The target is a thioredoxin family protein from Cryobacterium.

Target sequence: MDITLQYFDGCPNWKIAAERLALIAAACPGIVVTRRLVENLEDAETIGFRGSPSMLVDGTDLFPDPSASVGLACRIYKTPTGLAGAPTLEQLRDAITTA

Starting binder sequence: GEEDELAELLEFLVEESAKQFEKSPVFPFNFDGKSFRIDLEREELKELFKEYKKAEGDEEKEKKVKKKLIKLLKEILEEQ

Structure prediction before any mutation:
Amino acid sequence: MDITLQYFDGCPNWKIAAERLALIAAACPGIVVTRRLVENLEDAETIGFRGSPSMLVDGTDLFPDPSASVGLACRIYKTPTGLAGAPTLEQLRDAITTA
Amino acid sequence: GEEDELAELLEFLVEESAKQFEKSPVFPFNFDGKSFRIDLEREELKELFKEYKKAEGDEEKEKKVKKKLIKLLKEILEEQ
């Protein structure tokens, strides 16, 4: 299972997502996490980047939001405790298990 | 409804903008299919965020400043 963490430096919450994905990968040897920096708007448009951070499993978004605009922006996640800049660890575990 | 969603967004924006304040000139984000940008160098925001950080640990003062921040952020979003 290949997980791609897509991120934009202007939105630092990707670091929280990266830490959570590292914990999951450490527990599950079949999981490989790769980071992909989105450098500019042209890059974002080419890959369909819907904000930082985004997590893809084998090219499919773990938290699909087709209404989100493509571009260099911060992504907002709904969590059990409210809006956040990254999914919770439990949300990531559940999404990966269902993927 | 919509009012609950906006309230949640404004709460999130206060906390996220406070983290980005003095680290980045702008906070770009998407909400409800629309793109927004908060200018973190806006004078009124800068002054309120300074007050908000100084109020840390004083629950009543934090609440008062946060209410002002929510009102200003709502106005900024409505301009876009």

All structures and binding outcomes described here are predictions drawn from a modeled interface, not measurements.

## Step 1: positions 8 and 12

In the binder's first helix, isoleucine in place of Glu8 with leucine in place of Phe12 appears highly detrimental to predicted binding. In the parent sequence, both residues rest against target Leu83, and Phe12 also reaches target Ile76 and Ala84. The variant cannot be placed reliably on the target. Losing a broad ring from this nonpolar patch may be responsible, but the swaps cannot be separated, and neither is kept.

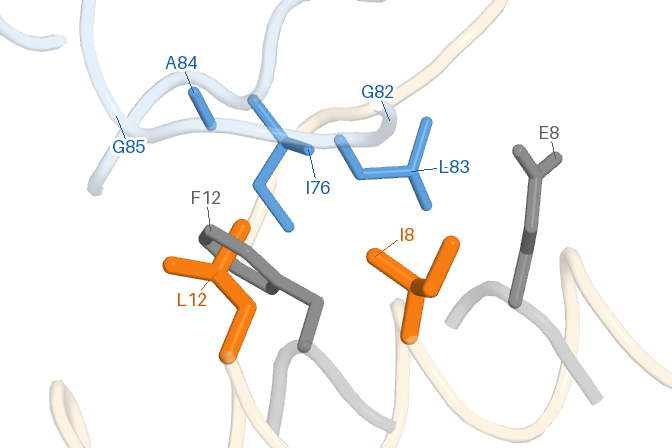
Isoleucine in place of Glu8 and leucine in place of Phe12 near target Ile76, Leu83 and Ala84, with old side chains gray, new ones orange and target residues blue. The close-ups each come from a single predicted structure, whose polar contacts are dashed; the text counts only contacts that most of the models share.

## Step 2: positions 8 and 9

The binder with tyrosine in place of Glu8 and tryptophan in place of Leu9 is expected to bind far less avidly than the parent sequence. Both original side chains lie against target Leu83, where the large rings may be hard to accommodate, although no dependable complex emerges to show this. The parent stands.

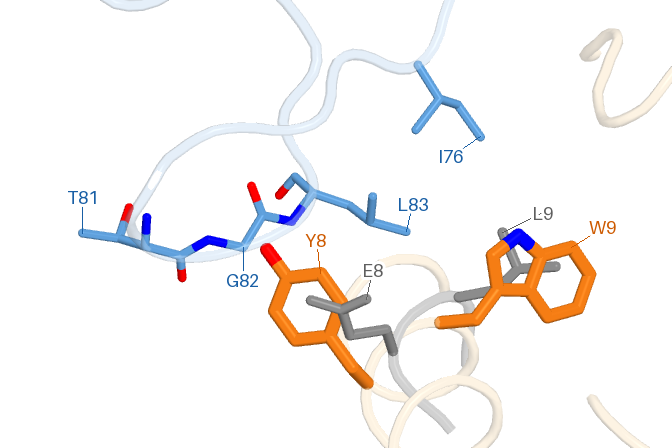
Tyrosine in place of Glu8 and tryptophan in place of Leu9, overlaid on the parent's pose beside target Ile76 and Leu83.

## Step 3: position 9

Lysine in place of Leu9, applied to this binder, yields a much looser predicted complex and is discarded. Like leucine, lysine contacts target Leu83. Its charged tip is probably costly to shield from water beside such a hydrophobic partner.

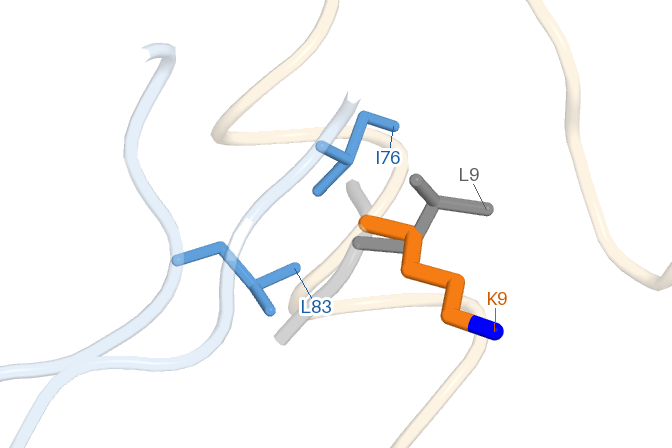
Lysine in place of Leu9, with target Ile76 and Leu83.

## Step 4: positions 9 and 27

The verdict on phenylalanine in place of Leu9 with lysine in place of Phe27 is greatly reduced predicted binding. Phe9 keeps the contact with target Leu83 and adds Ile76. On the binder's first strand, Lys27 exchanges the ring's contact with target Cys74 for a hydrogen bond to the target backbone at Gly10. That bond may poorly repay the lost packing, though either swap could be at fault. Both are dropped.

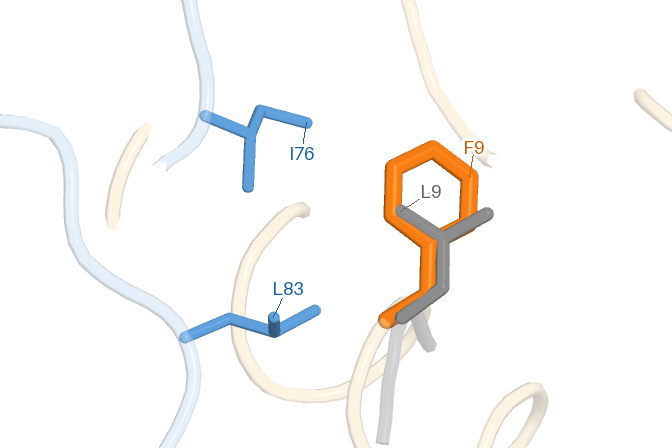
Phenylalanine in place of Leu9, with target Ile76 and Leu83.

## Step 5: positions 5 and 16

Glycine in place of Glu5 with histidine in place of Glu16 appears detrimental to modeled binding. The binder's helix loses its salt bridge from Glu5 to target Lys78, and the hydrogen bond from Glu16 to target Asn13 gives way to a histidine that only grazes Asn13 and Cys74. New backbone hydrogen bonds, from binder Asn30 to target Ile76 and binder Gly33 to target Asp65, apparently do not compensate. The parent sequence is retained.

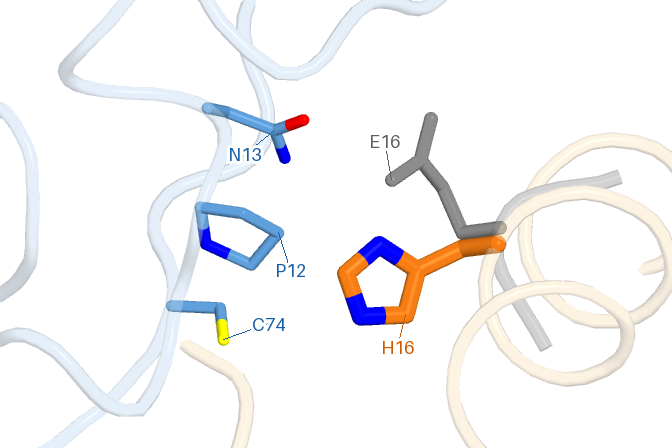
Histidine in place of Glu16, with target Pro12, Asn13 and Cys74.

## Step 6: positions 12 and 29

With methionine in place of Phe12 and valine in place of Phe29, the binder is predicted to bind far less avidly than its parent. Met12 still meets target Ile76, Leu83 and Ala84, while Val29, on the first strand, keeps target Ile76 but loses Cys74. A flexible chain and a short branched one plausibly cover this surface less fully than the rings do. Neither swap is adopted.

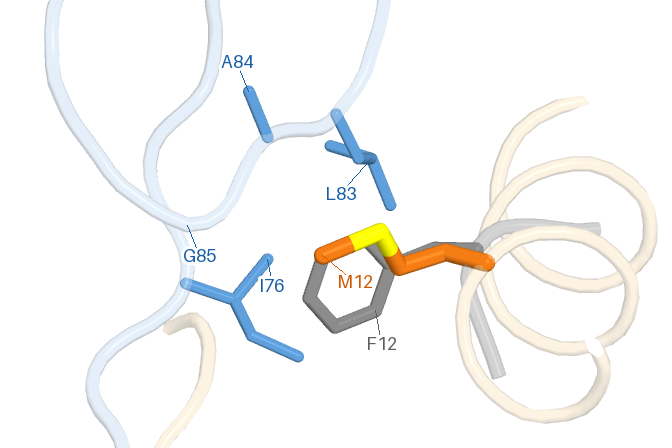
Methionine in place of Phe12, with target Ile76, Leu83 and Ala84.

## Step 7: positions 9 and 20

Phenylalanine in place of Leu9 with histidine in place of Gln20 yields a looser binder in the prediction. Whereas Gln20 only brushes target Gly10 and Pro12, His20 hydrogen-bonds to the backbone of the former and leans on the latter. Binder Lys19 also gains a bond to target Asn13. Phe9 stays against target Leu83, but binder Glu8 loses its contact there, perhaps displaced by the ring. Despite its added hydrogen bonds, the variant is set aside.

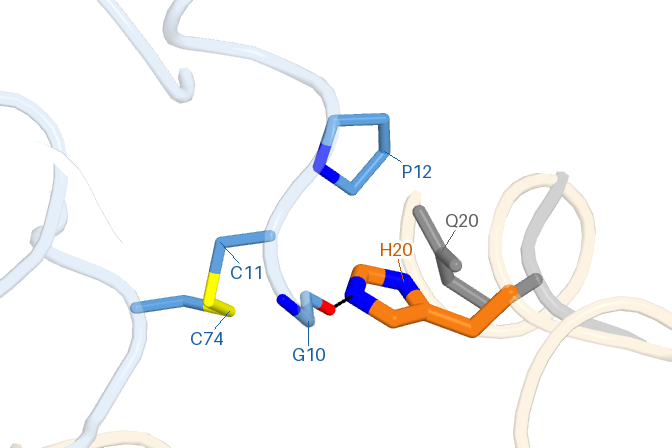
Histidine in place of Gln20, with target Gly10, Cys11 and Pro12.

## Step 8: positions 12 and 30

The verdict on tyrosine in place of Phe12 with glutamine in place of Asn30 is improved predicted binding. Tyr12 preserves the ring's contacts with target Ile76, Leu83 and Ala84. On the first strand, Asn30 hydrogen-bonds only to the target backbone at Ser69. The longer Gln30 keeps that bond, adds others to the target's Arg50 backbone and Ser69 side chain, lies against Ala68, and pairs backbone to backbone with Cys74. Either swap could supply the gain, and both enter the parent sequence.

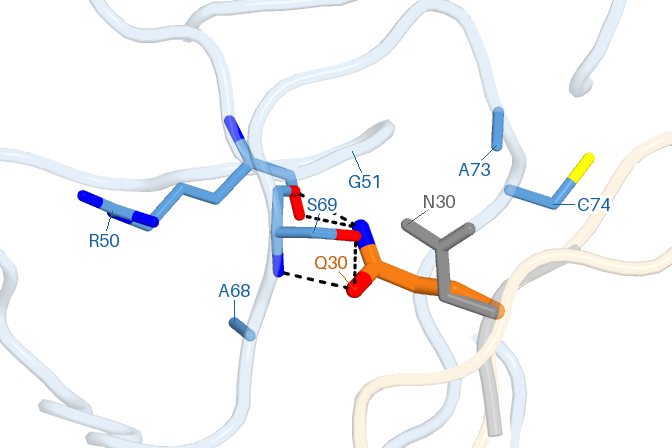
Glutamine in place of Asn30, with target Arg50, Ala68, Ser69 and Cys74.

## Step 9: positions 16 and 31

Aspartate in place of Glu16 with leucine in place of Phe31 appears severely detrimental to computed binding. In the new parent, Glu16 hydrogen-bonds to target Asn13 and Phe31 touches target Leu83. Each swap preserves charge or hydrophobicity while shortening reach, which may matter, but the variant has no trustworthy placement from which to judge. Both are rejected.

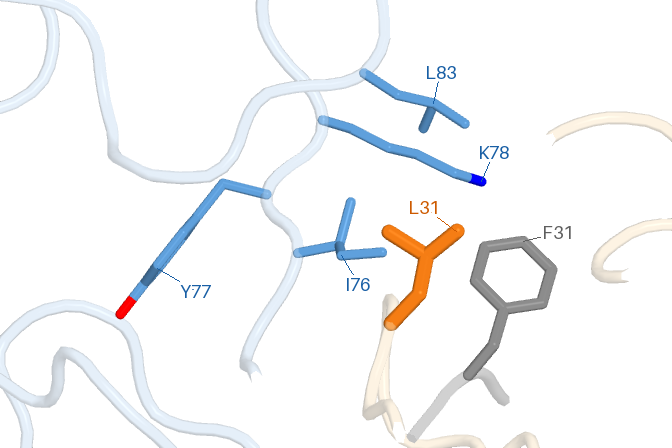
Leucine in place of Phe31, with target Ile76, Lys78 and Leu83.

## Step 10: positions 8 and 12

The binder with leucine in place of Glu8 and asparagine in place of Tyr12 is expected to bind far less avidly than the parent sequence. In the parent, Glu8 both touches target Leu83 and hydrogen-bonds to its backbone, a bond that a leucine side chain cannot make. Small, polar asparagine also seems a poor substitute for a ring spanning target Ile76, Leu83 and Ala84. The variant's binding mode is unresolved, and the parent remains.

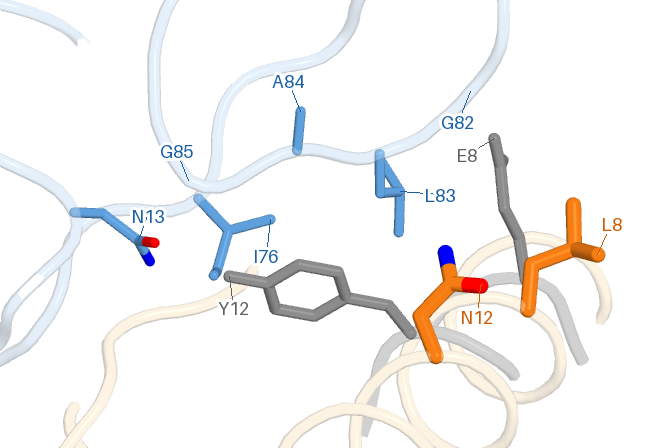
Leucine in place of Glu8 and asparagine in place of Tyr12, with target Ile76, Leu83 and Ala84.

## Step 11: positions 29 and 31

Tyrosine in place of both Phe29 and Phe31 yields a binder predicted to be about equivalent to the parent sequence. Tyr29 retains the contacts with target Cys74 and Ile76, while Tyr31 extends from target Leu83 to Ile76 and Lys78 as well. With the rings preserved, the hydroxyls seem tolerated without clear benefit, and the phenylalanines stay.

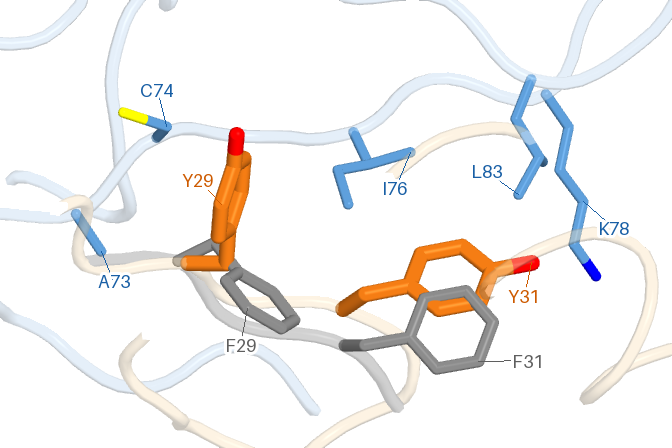
Tyrosine in place of Phe29 and Phe31, with target Cys74, Ile76, Lys78 and Leu83.

## Step 12: positions 5 and 28

The verdict on tyrosine in place of Glu5 with leucine in place of Pro28 is reduced predicted binding. Tyr5 lies along target Lys78 and hydrogen-bonds to it, but the salt bridge is gone. Leu28 reproduces proline's contact with target Ala73 and its backbone bond to Cys74. The cost may come from the lost charge pair or from losing proline's rigidity in the strand. Neither swap is kept.

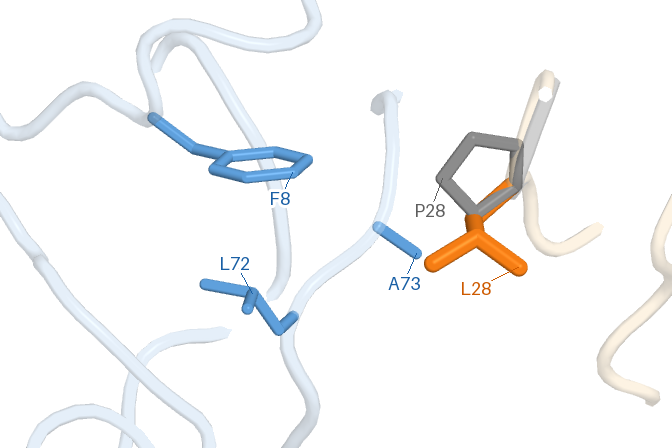
Leucine in place of Pro28, with target Phe8, Leu72 and Ala73.

## Step 13: positions 30 and 33

Isoleucine in place of Gln30 with tyrosine in place of Gly33 appears strongly detrimental to modeled binding. Ile30 touches target Ala73 and keeps the backbone pairing with Cys74, but forfeits the bonds to Arg50 and Ser69. Gly33, in a binder loop, only skims target Ser67 and Ser69, whereas Tyr33 settles against Ile76 and Leu83.

The binder shifts as a whole. Its Glu8 gains a salt bridge to target Lys78, Tyr12 a bond to the target backbone at Gly85, and Gln20 a contact with target Pro12. However, binder Pro28 lets go of target Ala73 and Cys74, and binder Phe29 of Cys74, suggesting that the strand's original seating is worth more than these gains. The parent is unchanged.

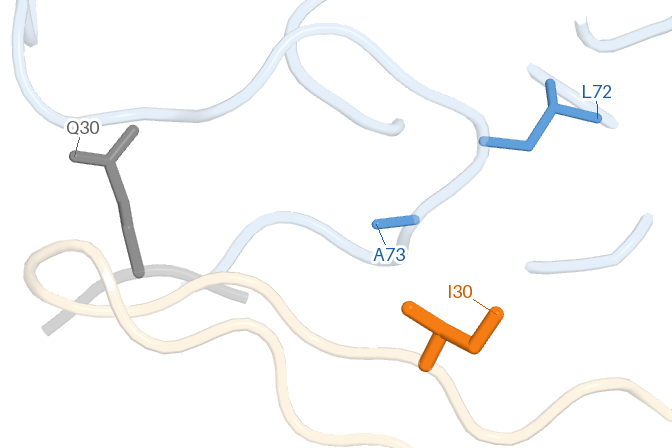
Isoleucine in place of Gln30, with the old binder overlaid on the new pose beside target Leu72 and Ala73.

## Step 14: position 20

The binder with valine in place of Gln20 is predicted to bind less avidly than its parent. Valine sits against target Pro12, which glutamine scarcely reaches, but binder Gln30 loses its bond to the target backbone at Arg50. Beta-branched valine is poorly suited to helices and may subtly disturb the fit. Gln20 is retained.

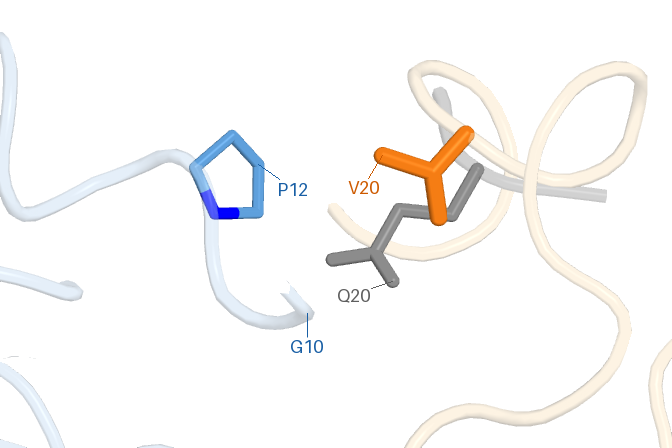
Valine in place of Gln20, with target Gly10 and Pro12.

## Step 15: positions 8 and 12

Arginine in place of Glu8 with threonine in place of Tyr12 yields a far looser predicted binder, with no well-defined position on the target. The swaps reverse a charge beside target Leu83 and remove the ring covering Ile76, Leu83 and Ala84, and neither is kept. Every variant lacking a ring at binder position 12 has fared much worse, which suggests that the ring matters, although each carries a second swap.

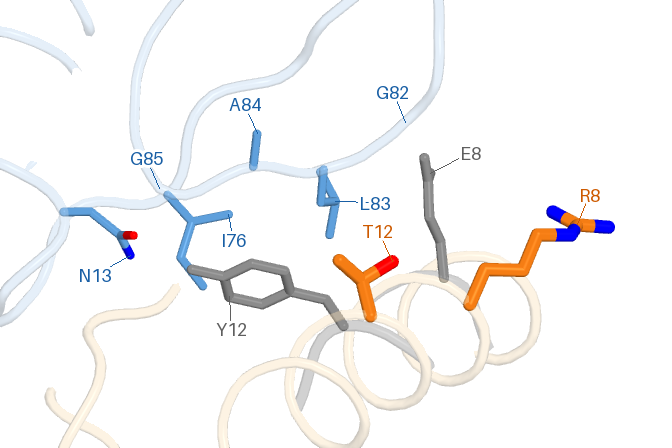
Arginine in place of Glu8 and threonine in place of Tyr12, overlaid on the parent's pose beside target Ile76, Leu83 and Ala84.

## Step 16: positions 30 and 31

The verdict on asparagine in place of Gln30 with tyrosine in place of Phe31 is essentially unchanged predicted binding, so the parent stands. Of glutamine's network, Asn30 keeps only the bond to the target backbone at Ser69. Tyr31 leaves target Leu83 and finds no lasting partner. That these losses cost so little hints that Tyr12 contributes to the gain in step 8, though Tyr31 clouds the comparison.

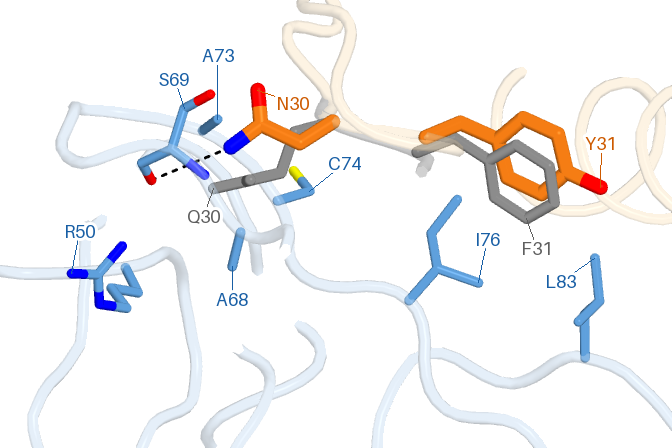
Asparagine in place of Gln30 and tyrosine in place of Phe31, with target Arg50, Ser69, Cys74 and Leu83.

## Step 17: position 35

Isoleucine in place of Ser35 appears beneficial to predicted binding. On the binder's second strand, serine makes only glancing contact with target Ser69, whereas isoleucine fits against Ser69, Gly71 and Ala73. These small target loop residues probably leave room that a larger nonpolar side chain can fill, and beta branching suits a strand. Made alone, the swap accounts for the gain, and it joins the parent sequence.

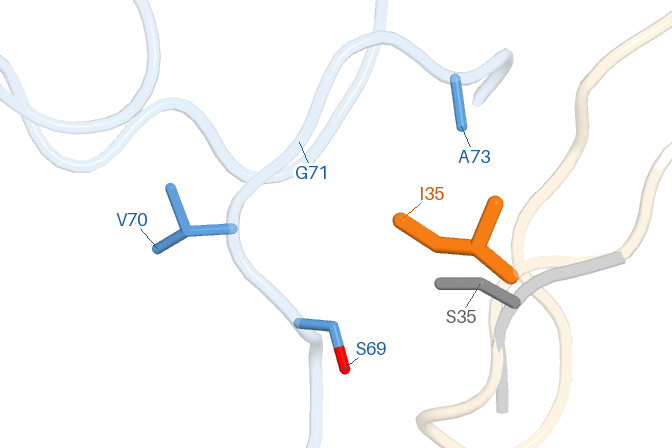
Isoleucine in place of Ser35, with target Ser69, Gly71 and Ala73.

## Step 18: position 16

The binder with aspartate in place of Glu16 is expected to bind far less avidly than the new parent. Both acids hydrogen-bond to target Asn13, so the contacts do not explain the loss. Aspartate's shorter reach or weaker preference for helices may be responsible, and the same swap could account for much of the loss in step 9. Glu16 stays.

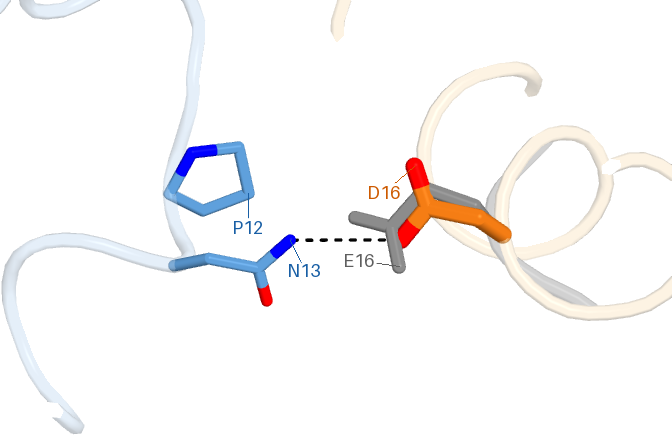
Aspartate in place of Glu16, with target Pro12 and Asn13.

## Step 19: position 9

Tyrosine in place of Leu9 yields a looser binder in the model and is not adopted. The ring keeps leucine's contact with target Leu83 and adds Ile76, but its flat shape or polar hydroxyl may fit less comfortably. A preference for leucine's shape would agree with the paired swaps that put phenylalanine or tryptophan here.

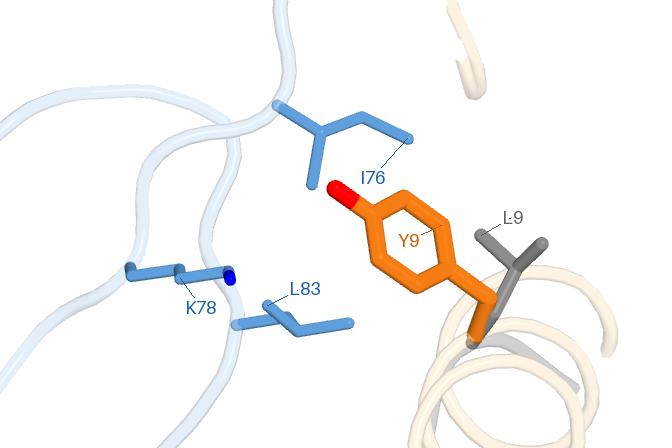
Tyrosine in place of Leu9, with target Ile76, Lys78 and Leu83.

## What the predictions favor

The best design comes from step 17 and carries tyrosine in place of Phe12, glutamine in place of Asn30 and isoleucine in place of Ser35. Its interface is modeled with confidence, and it is predicted to bind far better than the starting binder.

Final binder sequence: GEEDELAELLEYLVEESAKQFEKSPVFPFQFDGKIFRIDLEREELKELFKEYKKAEGDEEKEKKVKKKLIKLLKEILEEQ

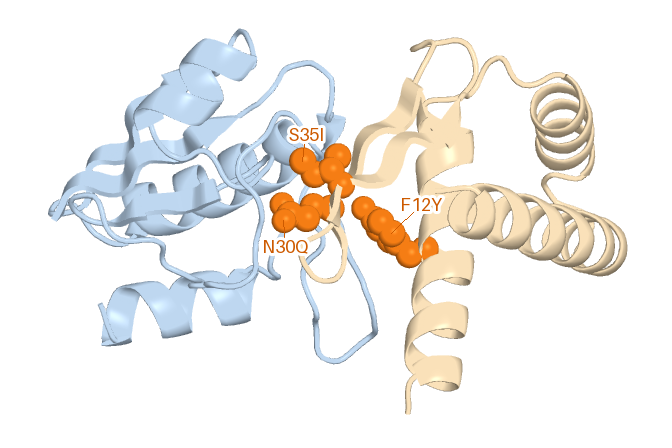
The whole final complex, with the target pale blue, the binder pale orange and side chains that differ from the start as orange spheres.

The predictions favor a binder helix that covers target Ile76, Leu83 and Ala84, with an aromatic ring at position 12 and leucine at position 9. Glutamates flank this nonpolar core: binder Glu5 pairs with target Lys78, Glu8 lies against target Leu83, and Glu16 hydrogen-bonds to target Asn13. Of these helix positions, only 9 and 16 are tested by single swaps.

On the binder's strands, the favored arrangement keeps rings at positions 27 and 29 against target Cys74, with the backbones of Pro28 and Gln30 bonded to that same residue. Position 30 appears to accept either amide side chain, and positions 29 and 31 either phenylalanine or tyrosine. Binder Gly33 offers a backbone bond to target Ser69, and isoleucine at position 35, against target Ser69, Gly71 and Ala73, gives the clearest individual gain.

The predictions disfavor lysine or tyrosine at binder position 9, aspartate at 16 and valine at 20. On the weaker evidence of paired swaps, they also disfavor removing the interface rings or pulling the first strand away from target Cys74, even when new contacts form elsewhere.